This site asks a binder to grip a surface with few side chains to hold. The loops are rich in glycine, serine and cysteine, and much of what they offer is bare backbone. The clearest charged feature is Arg117, on a neighbouring helix. A binder therefore has to combine close fit, hydrogen bonds to backbone and well-placed charge.

The target is a TraR/DksA C4-type zinc finger protein from Actinomycetes, a family whose four cysteines typically hold a zinc ion. The binder is an antibody Fv. Its residues carry the prefix H: (heavy chain) or L: (light chain), are numbered sequentially along each chain, and do not follow an antibody numbering scheme. Residues without a prefix belong to the target.

Structures and binding outcomes here are all computed; no measured affinity supports them.

Target: MQDAPQEPARADVERHLADRCEQAAALETSLAADLDAIIRSSVGANADDEHDPEGSTIAFERAQVQALLEQARARRAELSRAMERVRDGSYGTCVSCGQQIAGERLEARPSVPTCIRCAR

Starting design: VH: QVHLVQSGAEVKKPGASVKVSCKASGYNLTRYLFHWVRQAPGQRLEWMGWIYLGRRLKRYSQKFQDRVTITRDTSASTAYMELSSLRSEDTAVYYCALQDGSSDVRVLQIWGQGTMVTVSS VL: DIVMTQSPDSLAVSLGERATINCKSSQNLFESDINKNDLAWYQQKPGQPPKLLFYWASTRASGVPDRFSGSGSGTDFTLTISSLQAEDVAVYYCHQYLKGLHTFGGGTKVEIK

Predicted starting complex, target first:
């Protein structure tokens, strides 16, 4: 483990995380709009018949979009917490045990808060 | 060599708060995690949490997280533990102890002398 | 939460005889990635803070006399004093540190018989 300062890499890591966070936020916005559109289109479908194949298809699509929206929100939150750790100087340090997180683990999953030994 | 010196004994009434300090002297102090561990008379050691002196990182035990606040002053090489809403069962010796954050061993190698906190009405 | 159980609660041993202290963990403390058990032993003499004796179950800390030995793996661990001396009168605690959490056993008081 190098004692070399993390400061030269800090801006790069923060920019990378911010870019991914912006992408997750954009996806969240798009999925929220898709969900609203599905909800509005379902208002009229049930008025026309008792057995509604379009309503059944719409319900499935709504559930799928809602699951994707929840995933996008969770990813945005994880990236935001990782950026907070960069700003306060704790990025790369395991939040559970205080040991360093291996560099290759951070390369593969930049937003992880724990070392492999403390991950479930 | 790293040494830890804690603040003196305290006598408190139920409902009050206590703040105990732990000052470190020595080299490379920013690499250490300062743990707080208490021991009621005749009972086992209880881990309360830690704070990383060199980084803004801390962790509380689930048992104490609602009443304990652990802070640090990096320039003074000092960690603090504040326990609020004191009860008689909080009567204990409160220790600070160091874990070497650069090591993969999570043991408490260096201990302060302990601070007796007595809570009595 | 990991529960640490020590036995016996107290132990009276004649000078020069063997003292055996057991510690049982409610969960496996062995980490296969590093081939180590996340268990430590501490000695605490009256009026003093704890002193580290062993970590990773069997690795001796600096300055610990040869008469002390640590052994065991997984959930069952033993601290042994091969020939008890007067200065060994103390309470002994096991300590688990798996995943950066910390739990201590209830202690075993060792006395001279």
């Amino acid at each position: 483990m190098q004692d070399a300062p993390q400061e030269p890499a800090r801006a790069d890591v923060e920019r990378h995380l911010a870019d991914r966070c912006e992408q997750a936020a954009a996806l969240e916005t798009s999925l929220a709009a898709d969900l609203d559109a599905i909800i509005r289109s379902s208002v009229g479908a049930n008025a026309d018949d008792e057995h509604d194949p379009e309503g059944s298809t719409i319900a499935f699509e709504r559930a799928q979009v809602q699951a994707l929206l929840e995933q996008a929100r969770a990813r945005r939150a994880e990236l935001s917490r990782a950026m907070e750790r960069v700003r306060d100087g704790s990025y790369g340090t395991c939040v559970s045990c205080g040991q360093q997180i291996a560099g290759e683990r951070l390369e593969a999953r930049p937003s992880v808060p724990t070392c492999i030994r403390c991950a479930r | 060599q790293v040494h830890l010196v804690q603040s003196g004994a305290e006598v408190k009434k139920p409902g009050a708060s206590v703040k105990v300090s732990c000052k470190a002297s020595g080299y490379n102090l920013t690499r250490y995690l300062f743990h707080w561990v208490r021991q009621a008379p005749g009972q086992r050691l209880e881990w309360m949490g830690w704070i990383y002196l060199g980084r803004r990182l801390k962790r509380y035990s689930q048992k104490f997280q609602d009443r304990v606040t652990i802070t640090r002053d990096t320039s003074a090489s000092t960690a603090y533990m504040e326990l609020s809403s004191l009860r008689s069962e909080d009567t204990a010796v409160y220790y600070c102890a160091l874990q070497d954050g650069s090591s993969d061993v999570r043991v408490l190698q260096i201990w302060g002398q302990g601070t007796m906190v007595t809570v009595s009405s | 939460d990991i529960v640490m159980t020590q036995s016996p609660d107290s132990l009276a041993v004649s000078l020069g005889e063997r003292a055996t202290i057991n510690c049982k963990s409610s969960q496996n403390l062995f980490e296969s990635d590093i081939n180590k058990n996340d268990l430590a032993w501490y000695q605490q003499k009256p009026g003093q803070p704890p002193k580290l004796l062993f970590y990773w179950a069997s690795t001796r800390a600096s300055g610990v006399p040869d008469r002390f030995s640590g052994s065991g793996s997984g959930t069952d661990f033993t601290l042994t004093i091969s020939s008890l001396q007067a200065e060994d009168v103390a309470v002994y605690y096991c300590h688990q540190y798996l995943k950066g959490l910390h739990t201590f056993g209830g202690g075993t008081k060792v006395e001279i018989k």

The starting design is the first parent. A mutant replaces the parent only when it is predicted to bind better.

## Alanine in place of H:Gly101

H:Gly101 sits in CDR-H3 and makes only slight contact with Gly98 and Gln99.

Per the run, this mutation appears to be neutral for predicted binding, so the parent keeps Gly101.

Ala101 makes the same slight contact. Elsewhere, H:Leu33 now packs against Gly98, while H:Gln99 loses its hydrogen bond to the backbone of Cys97. The likely reason for the small effect is that alanine adds only a methyl group.

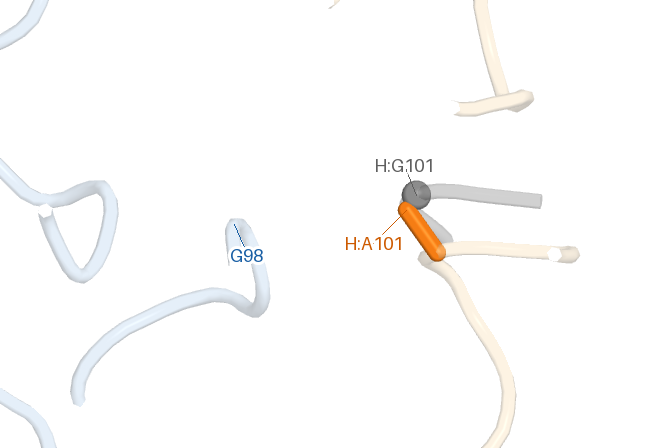
Alanine in place of H:Gly101 near Gly98, with the old side chain in gray, the new one in orange and the target's residues in blue. Only one of the repeated predictions is pictured each time, with dashes for its possible hydrogen bonds; the discussion ignores those that don't recur across predictions.

## Lysine in place of H:Arg55

H:Arg55, in CDR-H2, hydrogen-bonds to Thr93 and to the backbone of Gly89.

Effect on predicted affinity, lysine in place of H:Arg55: beneficial. Lys55 is carried forward in the new parent.

Lys55 keeps the hydrogen bond to Thr93 but not the one to Gly89. The positive charge is also kept. The contacts do not explain the gain, since the mutant shows one fewer than the parent.

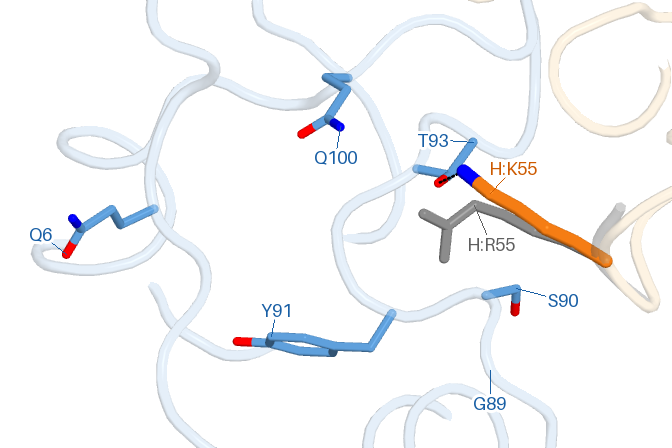
Lysine in place of H:Arg55, shown with Gly89, Thr93 and nearby target residues.

## Asparagine in place of H:Asp104

H:Asp104 is in CDR-H3, where its backbone hydrogen-bonds to Gln99 and Arg117.

With asparagine here, the binder is expected to bind just as tightly, and the parent is unchanged.

The backbone of Asn104 makes the same two hydrogen bonds, and H:Leu33 gains packing on Gly98. Asparagine is close to aspartate in size but has no charge. The negative charge therefore seems to matter little at this position, perhaps because the listed contacts run through the backbone.

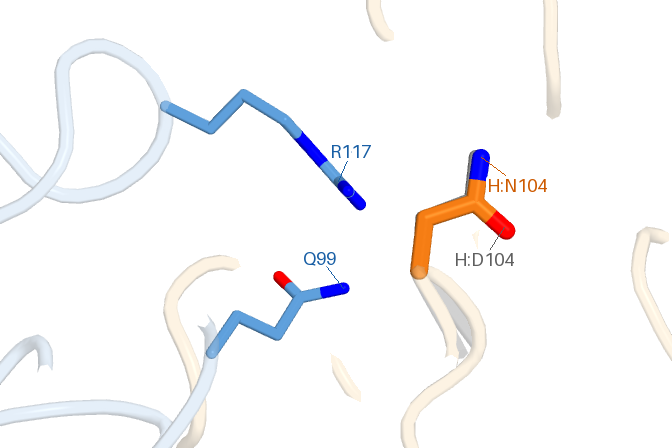
Asparagine in place of H:Asp104, beside Gln99 and Arg117.

## Glycine in place of H:Asp104

The same parent residue is changed again, this time by removing its side chain altogether. The contacts at stake are still the backbone hydrogen bonds to Gln99 and Arg117.

Bottom line on glycine in place of H:Asp104: improved predicted binding. The new parent carries Lys55 and Gly104.

Both backbone hydrogen bonds remain. H:Leu33 packs on Gly98, the backbone of H:Asp100 bonds to Gln99, and the backbones of H:Gly101 and Gln100 bond to each other. A plausible reason is that glycine, being small and flexible, lets the loop settle closer. The asparagine mutant suggests that losing the charge is not enough by itself.

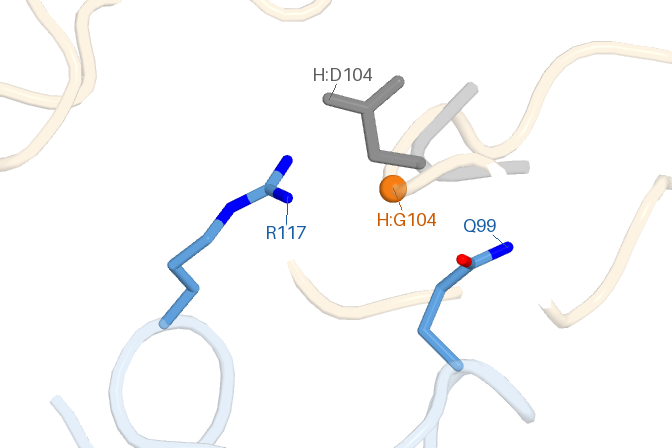
Glycine in place of H:Asp104, beside Gln99 and Arg117.

## Proline in place of H:Arg106

H:Arg106, late in CDR-H3, packs against Cys97. It also lies close to Arg117, which has the same positive charge.

Per the run, this mutation appears to be neutral for predicted binding. The parent keeps Arg106.

Pro106 makes only light contact with Cys97, Gln99 and Arg117. On the light chain, L:Glu31 loses its salt bridge with Arg117 and L:Lys99 its packing on Cys118. Relief from the like charge may offset these losses.

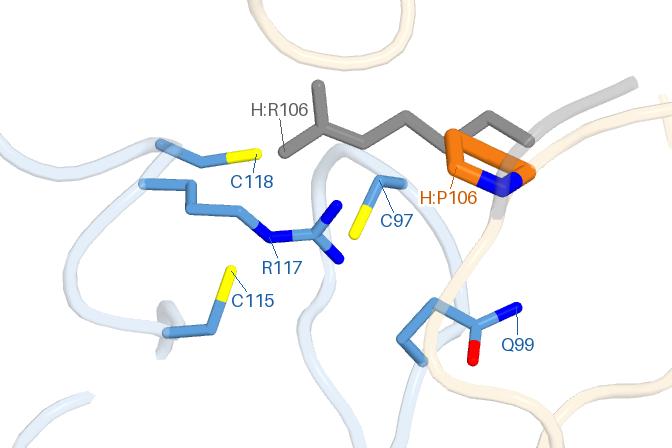
Proline in place of H:Arg106, near Cys97, Gln99 and Arg117.

## Histidine in place of H:Tyr52

H:Tyr52, in CDR-H2, packs on Thr93 and Gly98 and hydrogen-bonds to the backbone of Gly98.

Effect on predicted affinity, histidine in place of H:Tyr52: none expected. The parent stays as it is.

His52 only grazes Thr93 and Gly98, and H:Lys55 loses its hydrogen bond to Thr93. In return, H:Trp50 packs on Cys97. This new packing may make up for what the smaller aromatic ring gives away.

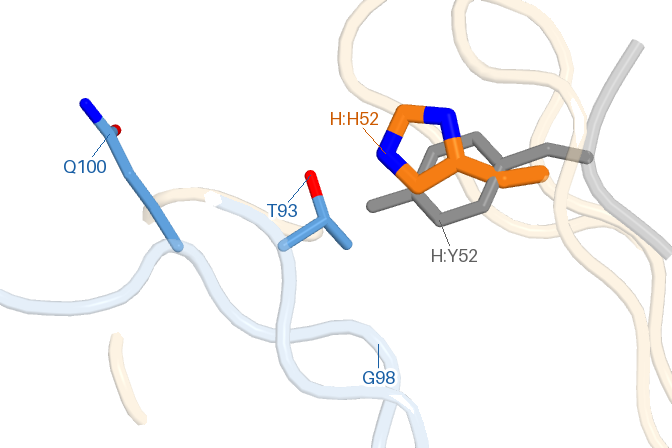
Histidine in place of H:Tyr52, near Thr93 and Gly98.

## Four mutations: H:Arg56, H:Gly104, H:Val105 and L:Glu31

This mutant has tryptophan in place of H:Arg56, aspartate in place of H:Gly104, isoleucine in place of H:Val105 and arginine in place of L:Glu31. In the parent, H:Arg56 packs on Asp88, and the backbones of H:Gly104 and H:Val105 hydrogen-bond to Gln99, with Gly104 also reaching Arg117. L:Glu31 packs on Arg117 and forms a salt bridge with it.

With these four changes, the binder is expected to bind far less tightly, and none is carried forward.

The model gives no reliable placement for the mutant, so its new contacts cannot be read. Arginine at L:31 would put a positive charge where a negative one had paired with Arg117, which may contribute. The four effects cannot be separated.

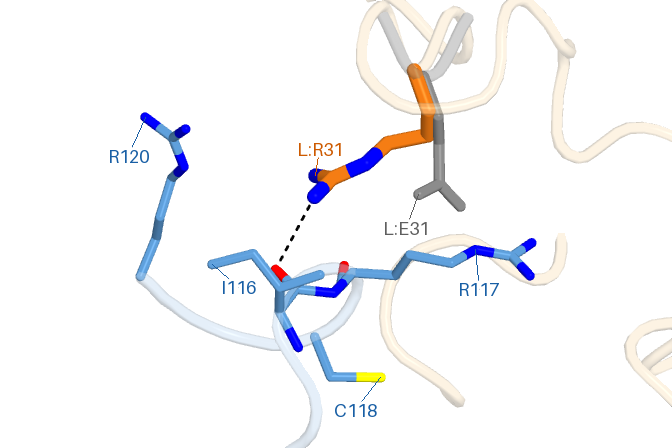
Arginine in place of L:Glu31, near Arg117 and its neighbours Ile116 and Cys118.

## Valine in place of H:Gly101

In the current parent, the backbone of H:Gly101 hydrogen-bonds to the backbone of Gln100.

Bottom line on valine in place of H:Gly101: poorer predicted binding. The parent keeps Gly101.

The backbone of Val101 bonds to Gln99 instead. H:Trp50 gains packing on Cys97, but H:Leu33 loses Gly98, H:Gln99 loses the backbone of Cys97, and H:Asp100 loses its bond to Gln99. Valine's bulk probably disturbs a tightly fitted loop.

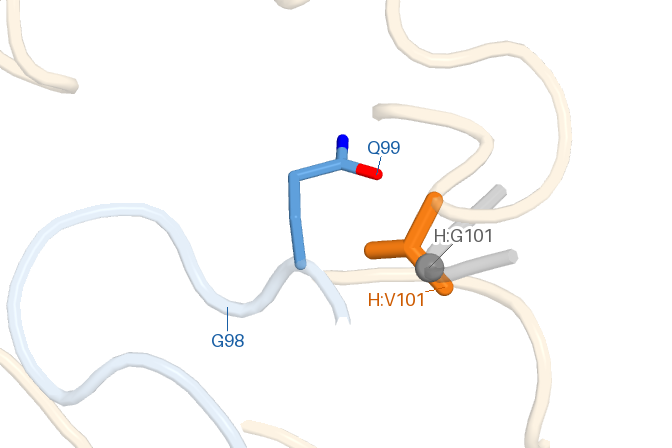
Valine in place of H:Gly101, near Gly98 and Gln99.

## Histidine in place of H:Gly101

The same glycine, with its backbone bond to Gln100, now gives way to a larger, aromatic side chain.

Per the run, this mutation appears to compromise predicted binding severely. The parent is unchanged.

His101 packs on Gln100, and its backbone bonds to Gln99. H:Trp50 also gains packing on Cys97. Against that, the backbones of H:Asp100 and H:Val105 lose their hydrogen bonds to Gln99. As with valine, size is the likely problem, and the new packing does not appear to compensate.

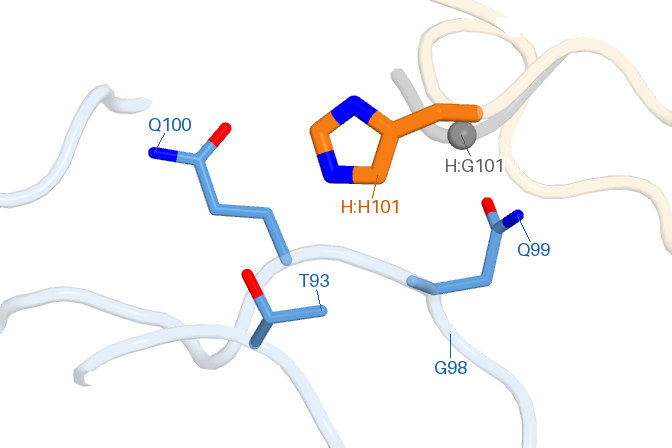
Histidine in place of H:Gly101, near Gly98, Gln99 and Gln100.

## Four mutations: H:Leu33, H:Gly101, H:Val105 and H:Arg106

Here glutamate replaces H:Leu33, serine replaces H:Gly101, arginine replaces H:Val105 and glutamate replaces H:Arg106. In the parent, Leu33 (CDR-H1) packs on Gly98. Gly101 and Val105 make backbone hydrogen bonds to Gln100 and Gln99, and Arg106 packs on Cys97 near the like-charged Arg117.

Effect on predicted affinity, these four mutations together: strongly detrimental. None is carried forward.

Again the model offers no dependable pose, so the lost contacts cannot be traced. Putting a charge in place of greasy Leu33 is one plausible source of harm, but no single change can be blamed.

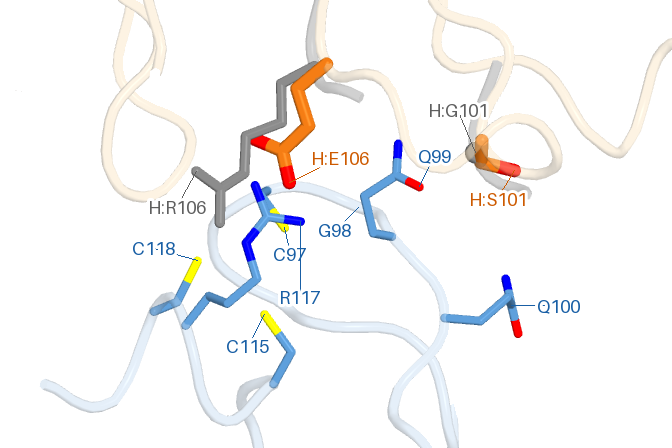
Glutamate in place of H:Arg106 and serine in place of H:Gly101, laid onto the earlier design's pose near Cys97, Gln99, Gln100 and Arg117.

## Aspartate in place of L:Glu31

L:Glu31, in CDR-L1, packs on Arg117 and forms a salt bridge with it.

With aspartate here, the binder is expected to bind just as tightly, so the parent keeps Glu31.

Asp31 retains both the packing and the salt bridge. The shorter side chain carries the same negative charge, which probably explains why so little changes.

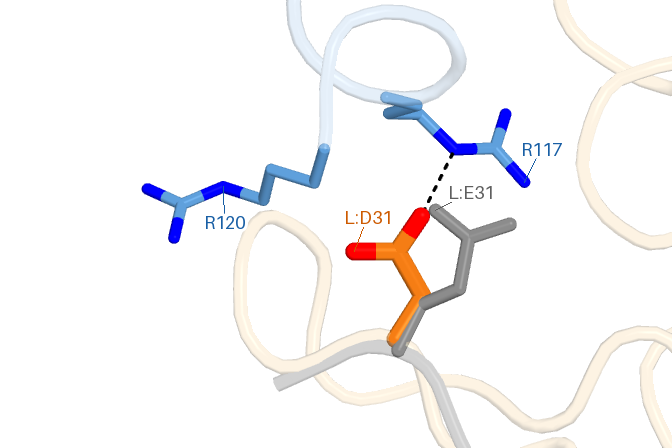
Aspartate in place of L:Glu31, near Arg117 and Arg120.

## Four mutations: H:Tyr52, H:Gly101, H:Arg106 and L:Trp56

This mutant combines histidine in place of H:Tyr52, alanine in place of H:Gly101, proline in place of H:Arg106 and aspartate in place of L:Trp56. In the parent, Tyr52 touches Thr93 and Gly98, Gly101 bonds to the backbone of Gln100, and Arg106 packs on Cys97 near Arg117. L:Trp56, in CDR-L2, has no steady contact with the target.

Bottom line on the four together: improved predicted binding. All four join Lys55 and Gly104 in the new parent.

L:Asp56 forms a salt bridge with Arg117, while L:Glu31 loses both its contacts there. Ala101 keeps the backbone bond to Gln100, Pro106 packs on Cys97 and Arg117, and His52 makes only light contact. H:Trp50 gains Cys97, L:Ile34 gains Ile116, and L:Lys99 hydrogen-bonds to the backbone of Ala119. The heavy-chain changes each look neutral alone, although alanine was tried in an earlier parent. The new opposite charge at L:56 is thus a plausible contributor, but it is never tested by itself.

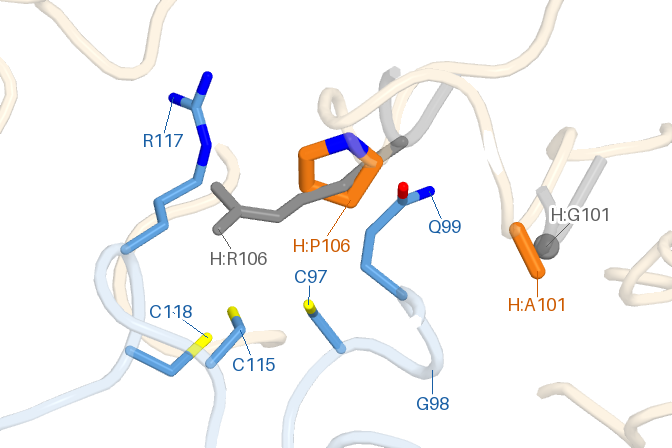
Proline in place of H:Arg106 and alanine in place of H:Gly101, near Cys97, Gly98, Gln99 and Arg117.

## Aspartate in place of L:Asn37

L:Asn37 lies in CDR-L1 and has no steady contact with the target.

Per the run, this mutation appears to be neutral for predicted binding. The parent keeps Asn37.

Asp37 makes no steady contact either. The added negative charge probably sits too far from the target to matter much.

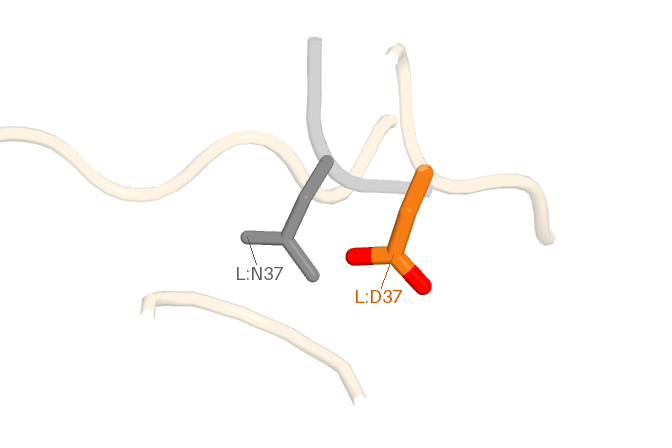
Aspartate in place of L:Asn37, with no target residue close enough to be drawn.

## Lysine in place of H:Arg59

H:Arg59, in CDR-H2, packs on Ser96 and hydrogen-bonds to its backbone.

Effect on predicted affinity, lysine in place of H:Arg59: none expected. Arg59 stays.

Lys59 keeps the hydrogen bond but loses the packing. Both side chains are long and positively charged, which may be enough here.

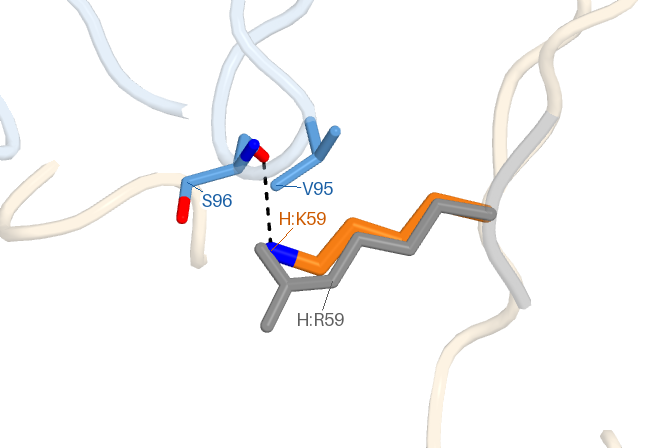
Lysine in place of H:Arg59, near Val95 and Ser96.

## The best design and what the site favors

The best design overall carries H:His52, H:Lys55, H:Ala101, H:Gly104, H:Pro106 and L:Asp56. It is predicted to bind far better than the starting design, though its modelled interface earns only moderate confidence.

Final design: VH: QVHLVQSGAEVKKPGASVKVSCKASGYNLTRYLFHWVRQAPGQRLEWMGWIHLGKRLKRYSQKFQDRVTITRDTSASTAYMELSSLRSEDTAVYYCALQDASSGVPVLQIWGQGTMVTVSS VL: DIVMTQSPDSLAVSLGERATINCKSSQNLFESDINKNDLAWYQQKPGQPPKLLFYDASTRASGVPDRFSGSGSGTDFTLTISSLQAEDVAVYYCHQYLKGLHTFGGGTKVEIK

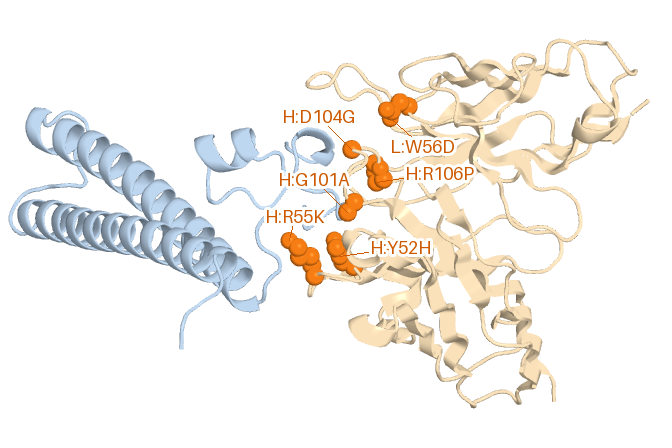
The whole final complex, with the target in pale blue, the binder in pale orange and the side chains that differ from the start as orange spheres.

The predictions favor a compact CDR-H3 that meets Gln99 and Gln100 through its backbone. Position H:101 wants a very small residue: glycine and alanine are tolerated, valine is worse and histidine much worse. At H:104, glycine is preferred to aspartate or asparagine. H:106 accepts arginine or proline; glutamate appears there only in a failed group, so its own effect is unknown.

Around this loop, H:Leu33, H:Trp50 and H:Leu57 supply nonpolar packing on Cys97, Gly98 and the Ser90 to Val95 stretch. H:55 favors lysine over arginine, for reasons the contacts leave open. H:59 accepts either, and H:52 accepts tyrosine or histidine.

Arg117 calls for negative charge from the light chain. L:Asp38 supplies it throughout the starting and final interfaces, L:31 works with glutamate or aspartate, and L:Asp56 may add to it. Positive charge facing Arg117 is best treated with caution, though arginine at L:31 is tried only alongside other changes. The clearest thing to avoid is bulk at H:101. Replacing several contact residues at once is also risky: two such groups fail badly, and neither shows which change is at fault.